# Side chains at the interface of a minibinder and an IrrE-like domain

The target is an IrrE N-terminal-like domain-containing protein: MSLDIIDKKLNLLVNNHQTRDPFKLAHELGVKIIMEDLGGIYGYYNKELRIKFIHLNNHISEDYLNFTCAHELAHAIFHSDSNTPFLSSQSLTSSLKIEMEANYFASNLRIDGSHKDLGIDSKYTILDYYNLPLEMERFL

The starting design is an 84-residue minibinder: MSEELIEEVYEFLMEVKEKLEEKYGDKEIAKVERLSGGFQNIIMSEELYEEALEYKKELEEEFKGFNILLLNNGSSVMILVKVK

Computed backbone of the complex, before any changes:
């Protein structure tokens, strides 16, 4: 899938629902969110009986919870029938196409351009401003 | 009933880990975790996807009271065993 298609869908979602909050977007799209113990992974997406689920680890920090929700939301939108993907610290650098697409979507959902009003223009300061994983530098 | 079955699943996962350790000569080839609510997982390299799929099928045949998921993130695969 081209990144241009992801950008167009992202912009449509933000404009239609007037939010960049992945939790609110999930609810608007009929995607259920489950908080549970997932051990060493951040979250995963699955679909059962035509219902889409985002599963989030209730032991991860709030900083990663938002990114993880956005990452799994991308799977619900673009990879809805894919065999059960999941996010971990190792998959933040994944070269697998659907994981790169999900990380791209999650990063760009967070980046609303407000950093420019403050003169923030280096990659690391942009990531810090948005509380994004350092591995997302590759999308800046 | 479910505590005894949960322990049997754990023993199965630990046997899988031991088999993989012996086969590959690597004590870090896989990790078994106990989770809340009687849930459990085993995590291994994505290179072992086909072996993980075989173990998932064995678990499904032997343990009917559980939902068993095979998750893949491009670096690792995980078999997640949830109580129904």
């Amino acid at each position: 899938m081209s990144l241009d298609i992801i950008d167009k869908k992202l912009n449509l979602l933000v404009n239609n629902h007037q939010t960049r909050d992945p939790f609110k977007l999930a609810h608007e799209l009929g995607v259920k969110i489950i908080m549970e113990d997932l051990g060493g992974i951040y979250g995963y997406y699955n679909k059962e009986l035509r219902i889409k689920f985002i599963h989030l680890n209730n032991h991860i920090s709030e900083d990663y919870l938002n990114f993880t929700c956005a990452h799994e939301l991308a799977h619900a939108i673009f990879h809805s029938d894919s065999n059960t993907p999941f996010l971990s610290s190792q998959s933040l650098t994944s070269s697998l196409k659907i994981e790169m697409e999900a990380n791209y979507f999650a990063s760009n959902l967070r980046i609303d351009g407000s950093h420019k009003d403050l003169g923030i223009d280096s990659k690391y300061t942009i990531l810090d401003y948005y509380n994004l994983p350092l591995e997302m530098e590759r999308f800046l | 009933m479910s505590e005894e079955l949960i322990e049997e699943v754990y023993e199965f996962l630990m046997e899988v880990k031991e088999k993989l350790e012996e086969k590959y000569g690597d004590k870090e080839i896989a990790k078994v975790e106990r989770l809340s609510g009687g849930f459990q997982n085993i995590i291994m390299s994505e290179e072992l996807y086909e072996e993980a799929l075989e173990y998932k099928k064995e678990l499904e045949e032997e343990f009917k009271g559980f939902n068993i998921l095979l998750l893949n993130n491009g670096s690792s695969v995980m078999i997640l065993v949830k109580v129904k």

The site spans two stretches of the target. One runs from E36 to N46 and includes a loop at D37–I41 and a strand bearing Y44. The other leads from a loop containing T84, F86 and S88 into helical residues Q90 and S91. The binder meets them mainly with its first, third and fourth strands and the loop joining the last two.

All structures here are modeled, so every effect on binding is a prediction and not a measurement. Each round alters the incumbent, the best design so far.

## The binder's first strand and its loop at position 73

Round 1. Binder E33, on the first strand, hydrogen-bonds to the backbone of target G40. What does E33N do?

Prediction: The change is expected to hurt, and E33 stays. The variant cannot be placed reliably on the target. Asparagine is shorter and uncharged, and may fail to reach the loop.

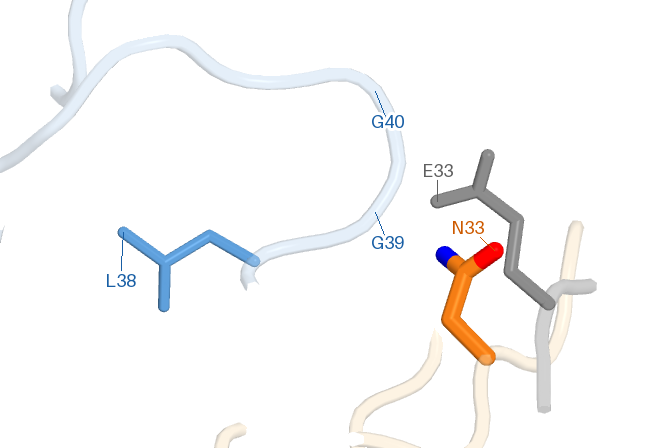
E33N beside target L38, G39 and G40, with the old side chain gray, the new one orange and target residues blue. Here and below, any dashes link polar atoms that lie close in one sampled model; some don't hold up in repeat predictions, and the text doesn't count them.

Round 2. Binder N73 lies against target F86 and S91 and hydrogen-bonds to S88. How does N73S fare?

Prediction: Predicted binding is essentially unchanged, so the incumbent stands. Serine keeps only the F86 contact, while binder N72 gains a backbone hydrogen bond with F86 that may offset the losses.

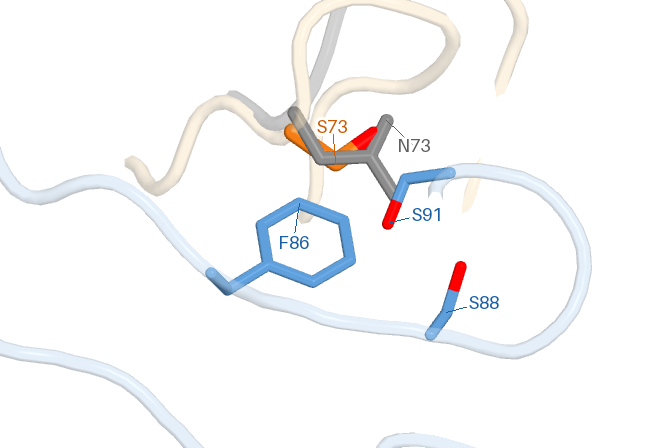
N73S with target F86, S88 and S91.

Round 3. What if N73L puts leucine in the same spot, among target F86, S88 and S91?

Prediction: The variant is predicted to bind far more weakly and is dropped. No dependable bound arrangement emerges. Leucine is near asparagine in size but has no hydrogen-bonding group, suggesting that polarity matters here.

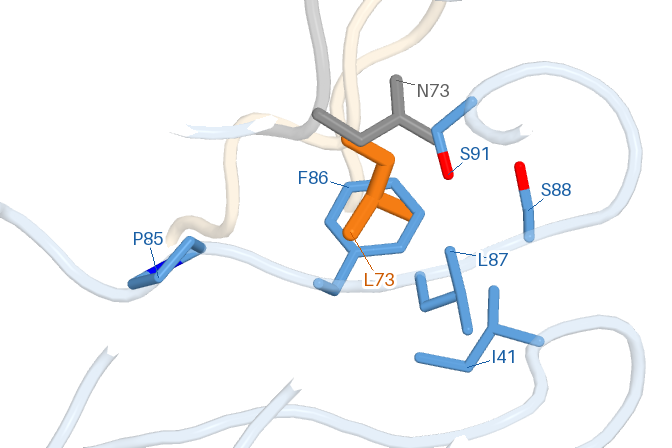
N73L laid onto the incumbent's pose, near target F86, S88 and S91.

Round 4. N73W trades the amide that bonds to target S88 for a large aromatic group. What follows?

Prediction: Predicted binding is sharply reduced, and N73 remains. The complex is too uncertain to read contacts from, but tryptophan is plausibly too bulky for this space.

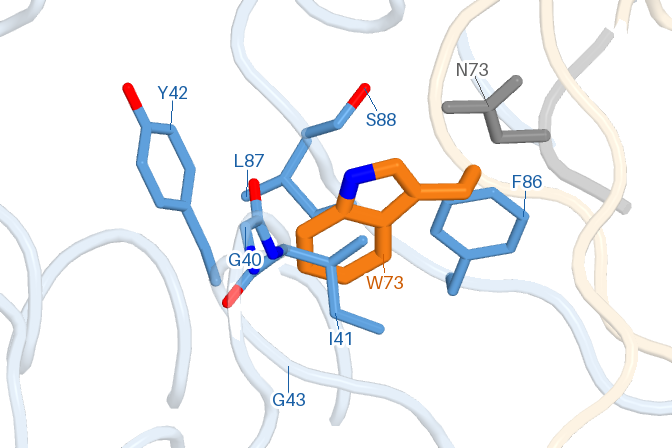
N73W overlaid on the incumbent's pose, with target I41, Y42, F86 and S88.

Round 5. How does the more compact N73V do beside target F86, S88 and S91?

Prediction: It is predicted to be strongly deleterious and is discarded, again without a trustworthy placement. Valine is small, so bulk alone is an unlikely explanation. Its nonpolar character and its branching near the backbone may both suit this loop poorly.

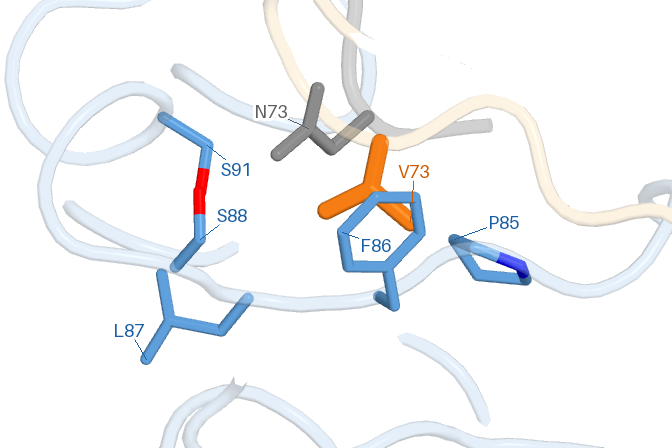
N73V superimposed on the incumbent's pose, by target P85, F86, S88 and S91.

## The second and third strands and the adjoining loop

Round 6. Binder F39, on the second strand, only grazes target E36. What comes of F39W?

Prediction: Tryptophan is expected to hurt badly and is not kept. The binder's position becomes uncertain. The faint original contact does not explain so large an effect, though a bigger ring might crowd its neighbors.

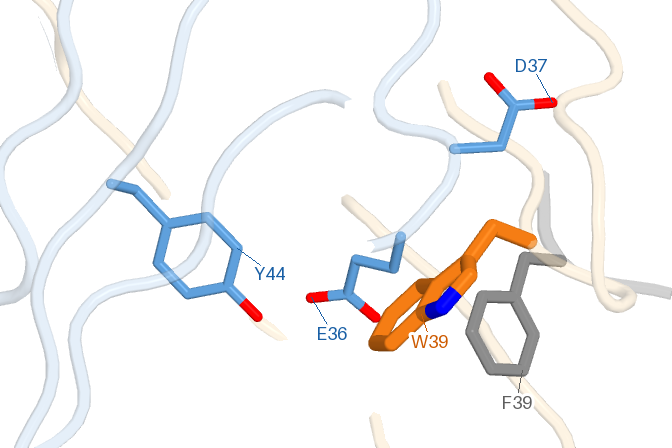
F39W laid onto the incumbent's pose, near target E36, D37 and Y44.

Round 7. Binder N72, on the third strand, pairs backbone to backbone with target T84. What is the effect of N72A?

Prediction: Predicted binding is improved, making this the new incumbent. The T84 hydrogen bond persists, and binder N73 gains one to the backbone of target F86. Asparagine is a relatively poor strand former, so alanine may let this segment settle better against the target.

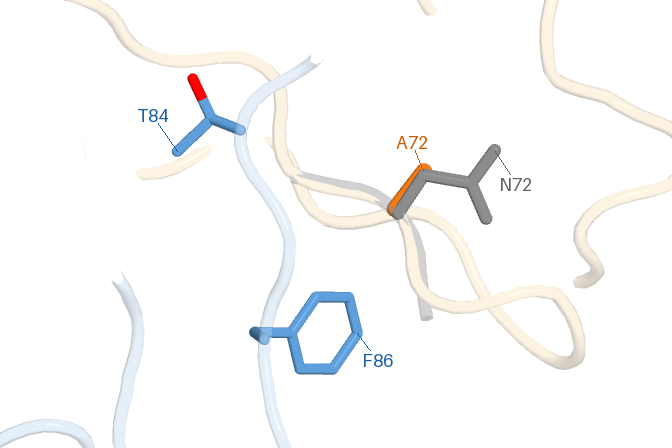
N72A with target T84 and F86.

Round 8. Binder N73 now touches target F86 and S91 and hydrogen-bonds to the F86 backbone, S88 and S91, while its own backbone bonds to S94. How does N73M compare?

Prediction: Much weaker binding is predicted, with no well-defined complex, and the incumbent holds. Methionine is flexible, but that probably cannot compensate for losing the amide's hydrogen bonds.

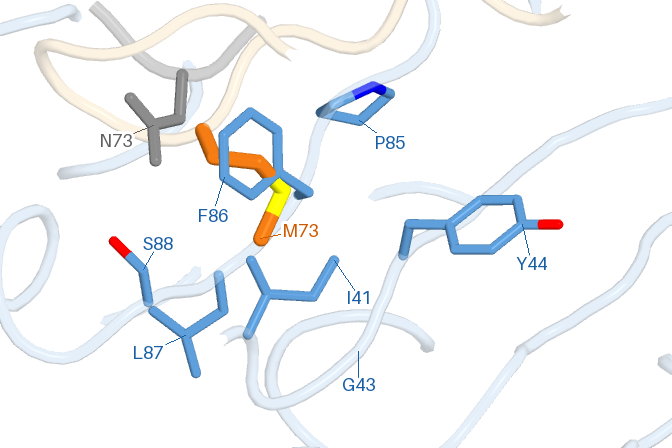
N73M overlaid on the incumbent's pose, among target I41, Y44, F86 and S88.

Round 9. What happens when N73I places isoleucine in that network around target F86, S88, S91 and S94?

Prediction: Predicted binding is greatly reduced, so N73 is retained. The variant finds no convincing fit. Every hydrophobic replacement so far has fared poorly while serine is tolerated, which points to a need for a small polar side chain.

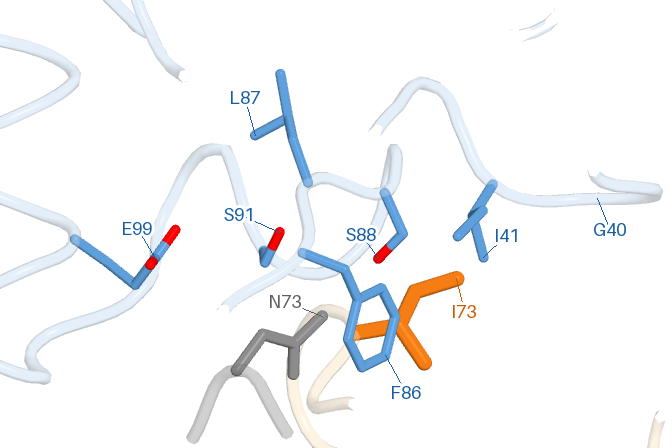
N73I superimposed on the incumbent's pose, with target F86, S88, S91 and E99.

## Positions 72 to 76, facing target T84 to S94

Round 10. Binder S75, in the loop, brushes target Q90 and S91. What does S75K bring?

Prediction: The variant is predicted to bind more tightly and becomes the incumbent. Lysine rests against target S91 and S94, its longer chain apparently reaching surface that serine cannot.

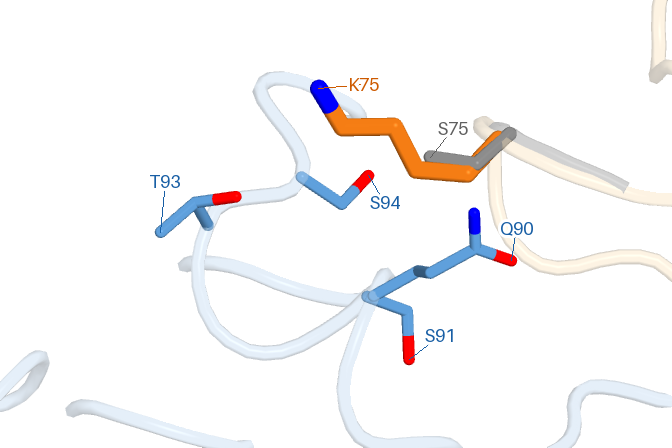
S75K beside target Q90, S91, T93 and S94.

Round 11. Binder A72 shares a backbone hydrogen bond with target T84. With K75 in place, what does the reversal A72N do?

Prediction: It is expected to hurt, and alanine stays. The T84 bond survives, so the contacts do not explain the difference, but the direction agrees with round 7.

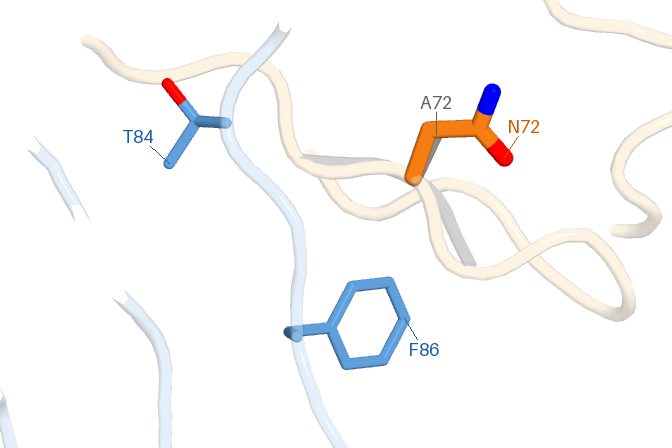
A72N with target T84 and F86.

Round 12. Binder S76, on the fourth strand, makes only glancing contact with target F86. How does S76E fare?

Prediction: The change is predicted to be beneficial and is carried forward. Glutamate lies against target F86 and Q90 and hydrogen-bonds to S88, although binder K75 loses contact with target S91. Glutamate likely suits this mixed surface because its methylene groups can cover the ring while its carboxylate accepts a hydrogen bond.

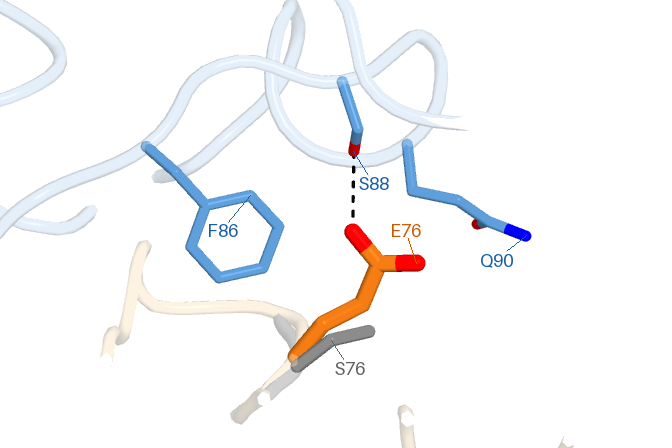
S76E among target F86, S88 and Q90.

Round 13. Binder A72 still pairs with the backbone of target T84. What does A72N do now that E76 is present?

Prediction: Predicted binding is again reduced, and A72 remains. The T84 pairing holds, but binder N73 exchanges its bond to the target's F86 backbone for one to S88, and binder E76 leaves F86. Position 72 seems to act by influencing how its neighbors sit.

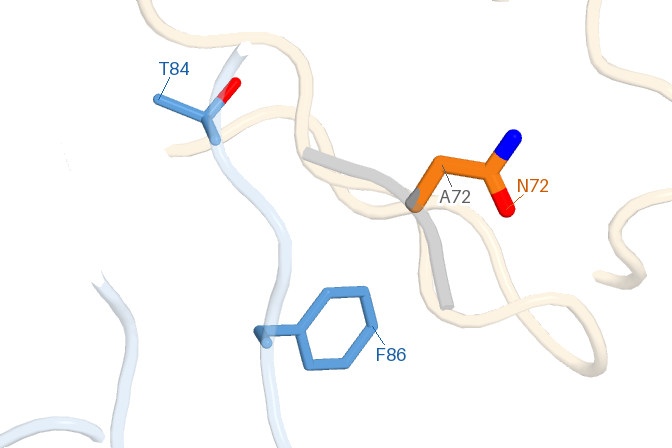
A72N next to target T84 and F86.

Round 14. Binder F39 skims target E36, binder L48 sits in a loop without lasting target contact, and binder A72 pairs with target T84. What results from F39N + L48V + A72S?

Prediction: Together they are expected to help, and all three enter the incumbent. S72 makes backbone hydrogen bonds with both target T84 and F86, while binder N39 and V48 make no persistent contact. The extended pairing is a plausible reason, but no single change can be credited.

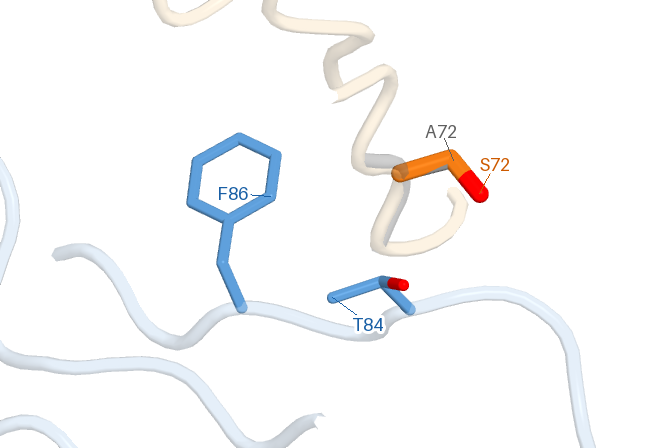
A72S with target T84 and F86.

## Across the binder's sheet and loop

Round 15. Binder L71 nestles against target Y44, T84 and F86, and binder S72 pairs with T84 and F86. Binder E76 touches target F86 and Q90 and bonds to S88. What about L71I + S72R + E76M?

Prediction: The combination is predicted to bind much more weakly and is set aside. I71 and R72 both lose target T84, and M76 keeps its packing but lacks the S88 bond. Binder N73 gains a bond to S88 but loses target S94 and E99, and binder K75 also loses S94. The whole segment may have shifted, though the responsible change cannot be singled out.

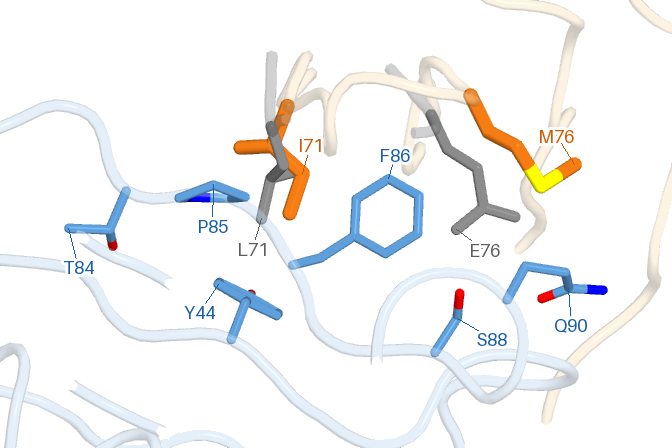
L71I + E76M with target Y44, T84, F86, S88 and Q90.

Round 16. Binder L69, on the third strand, leans on target Y44. What is the effect of L69E?

Prediction: It is predicted to be roughly neutral, and leucine stays. Glutamate gives up Y44, hydrogen-bonds to target N46 and approaches the like charge of target E48. The new bond may about balance the lost packing and the repulsion.

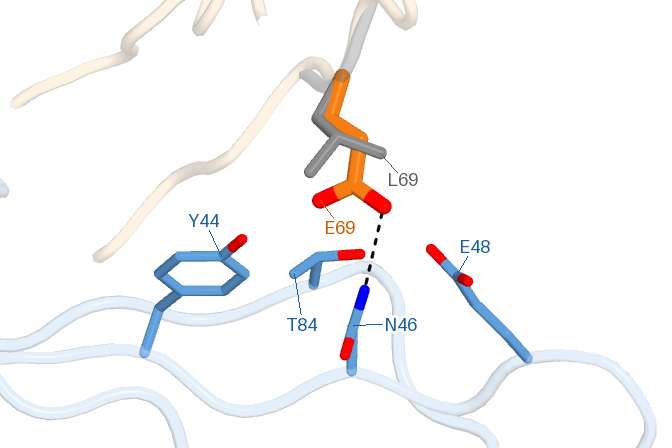
L69E near target Y44, N46 and E48.

Round 17. Binder L71 contacts target Y44, T84 and F86, binder N73 engages target F86, S91, S94 and E99, and binder K75 lies along target Q90 and S94. How does L71Q + N73V + K75S perform?

Prediction: Predicted binding is severely reduced, and the incumbent is kept. No reliable complex is obtained. N73V alone was very costly earlier and K75S undoes a favorable change, so the effect of L71Q cannot be judged.

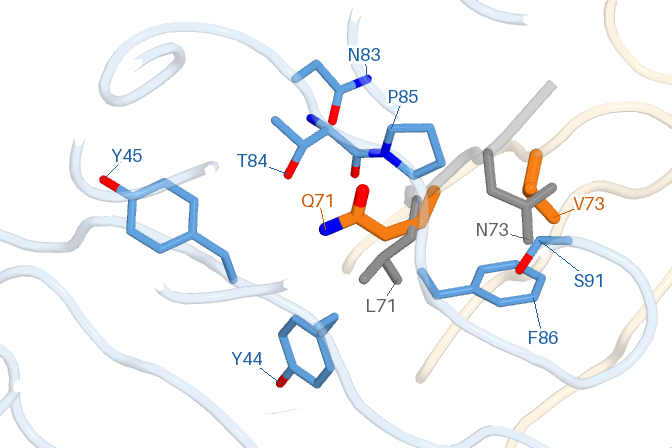
L71Q + N73V among target Y44, T84, F86 and S91.

Round 18. Binder L35 covers target D37 and L38, and binder S72 pairs with target T84 and F86. Binder K82 forms a salt bridge with target E36 and a hydrogen bond to Y44. What follows from L35K + S72Y + K82Y?

Prediction: The set is predicted to be highly deleterious and is rejected. Its placement is unresolved. Tyrosine cannot preserve the salt bridge, and altered packing at 35 or bulk at 72 could also contribute, but these effects are not separated.

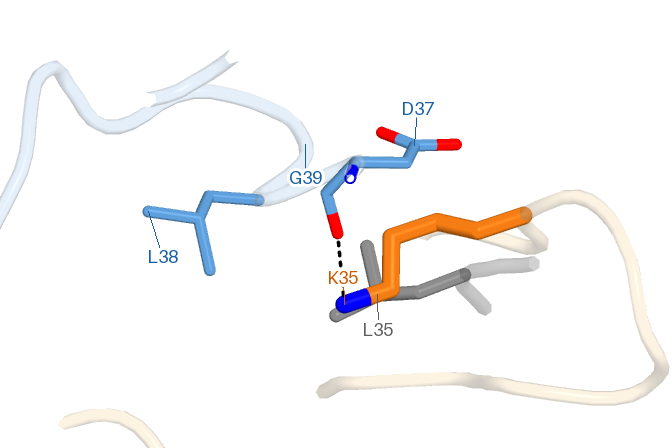
L35K beside target D37, L38 and G39.

Round 19. Binder E76 sits against target F86 and Q90 and hydrogen-bonds to S88. What does E76P do?

Prediction: Proline is expected to hurt greatly, so E76 stays. P76 retains only the F86 contact. Binder S72 loses its backbone bond with target F86, binder M78 parts from that residue, and binder K75 leaves target S94. Proline restricts the backbone and lacks an amide hydrogen, so it probably distorts the strand and the adjoining loop.

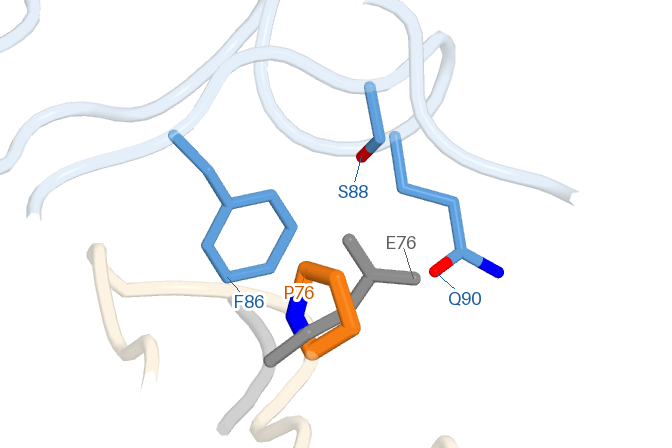
E76P with target F86, S88 and Q90.

## The whole interface

The best design overall is the incumbent from round 14: MSEELIEEVYEFLMEVKEKLEEKYGDKEIAKVERLSGGNQNIIMSEEVYEEALEYKKELEEEFKGFNILLLSNGKEVMILVKVK

It differs from the start by F39N + L48V + N72S + S75K + S76E. It is predicted to bind far more tightly than the start, and its interface is modeled with confidence.

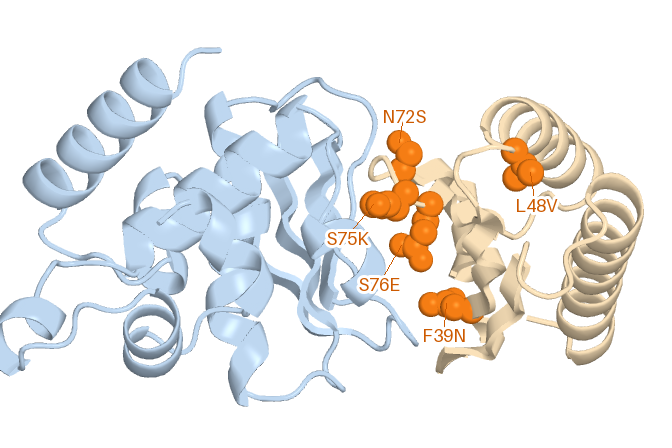
The final complex, with the target pale blue, the binder pale orange and side chains that differ from the start as orange spheres.

Around target T84 and F86, the predictions favor backbone pairing through a small residue at binder position 72. Alanine consistently outranks asparagine there, and serine appears in the best combination. Position 73 calls for a small polar side chain, with asparagine bonding to target F86 and S91. Longer side chains are favored just beyond it: lysine at 75 to reach target Q90 and S94, and glutamate at 76 to cover target F86 and bond to S88.

Across the sheet, the modeled interface rests on hydrophobic binder residues L69, L71, M78 and L80 against target I41, Y44 and F86, although position 69 tolerates glutamate. Binder E33, L35 and S36 hold the target's D37–G40 loop through packing and hydrogen bonds, and binder K82 pairs with target E36. Among these positions, only 33 and 69 are tested individually.

The predictions argue against hydrophobic residues at binder position 73, tryptophan at 39, proline at 76, and asparagine at 33 or 72.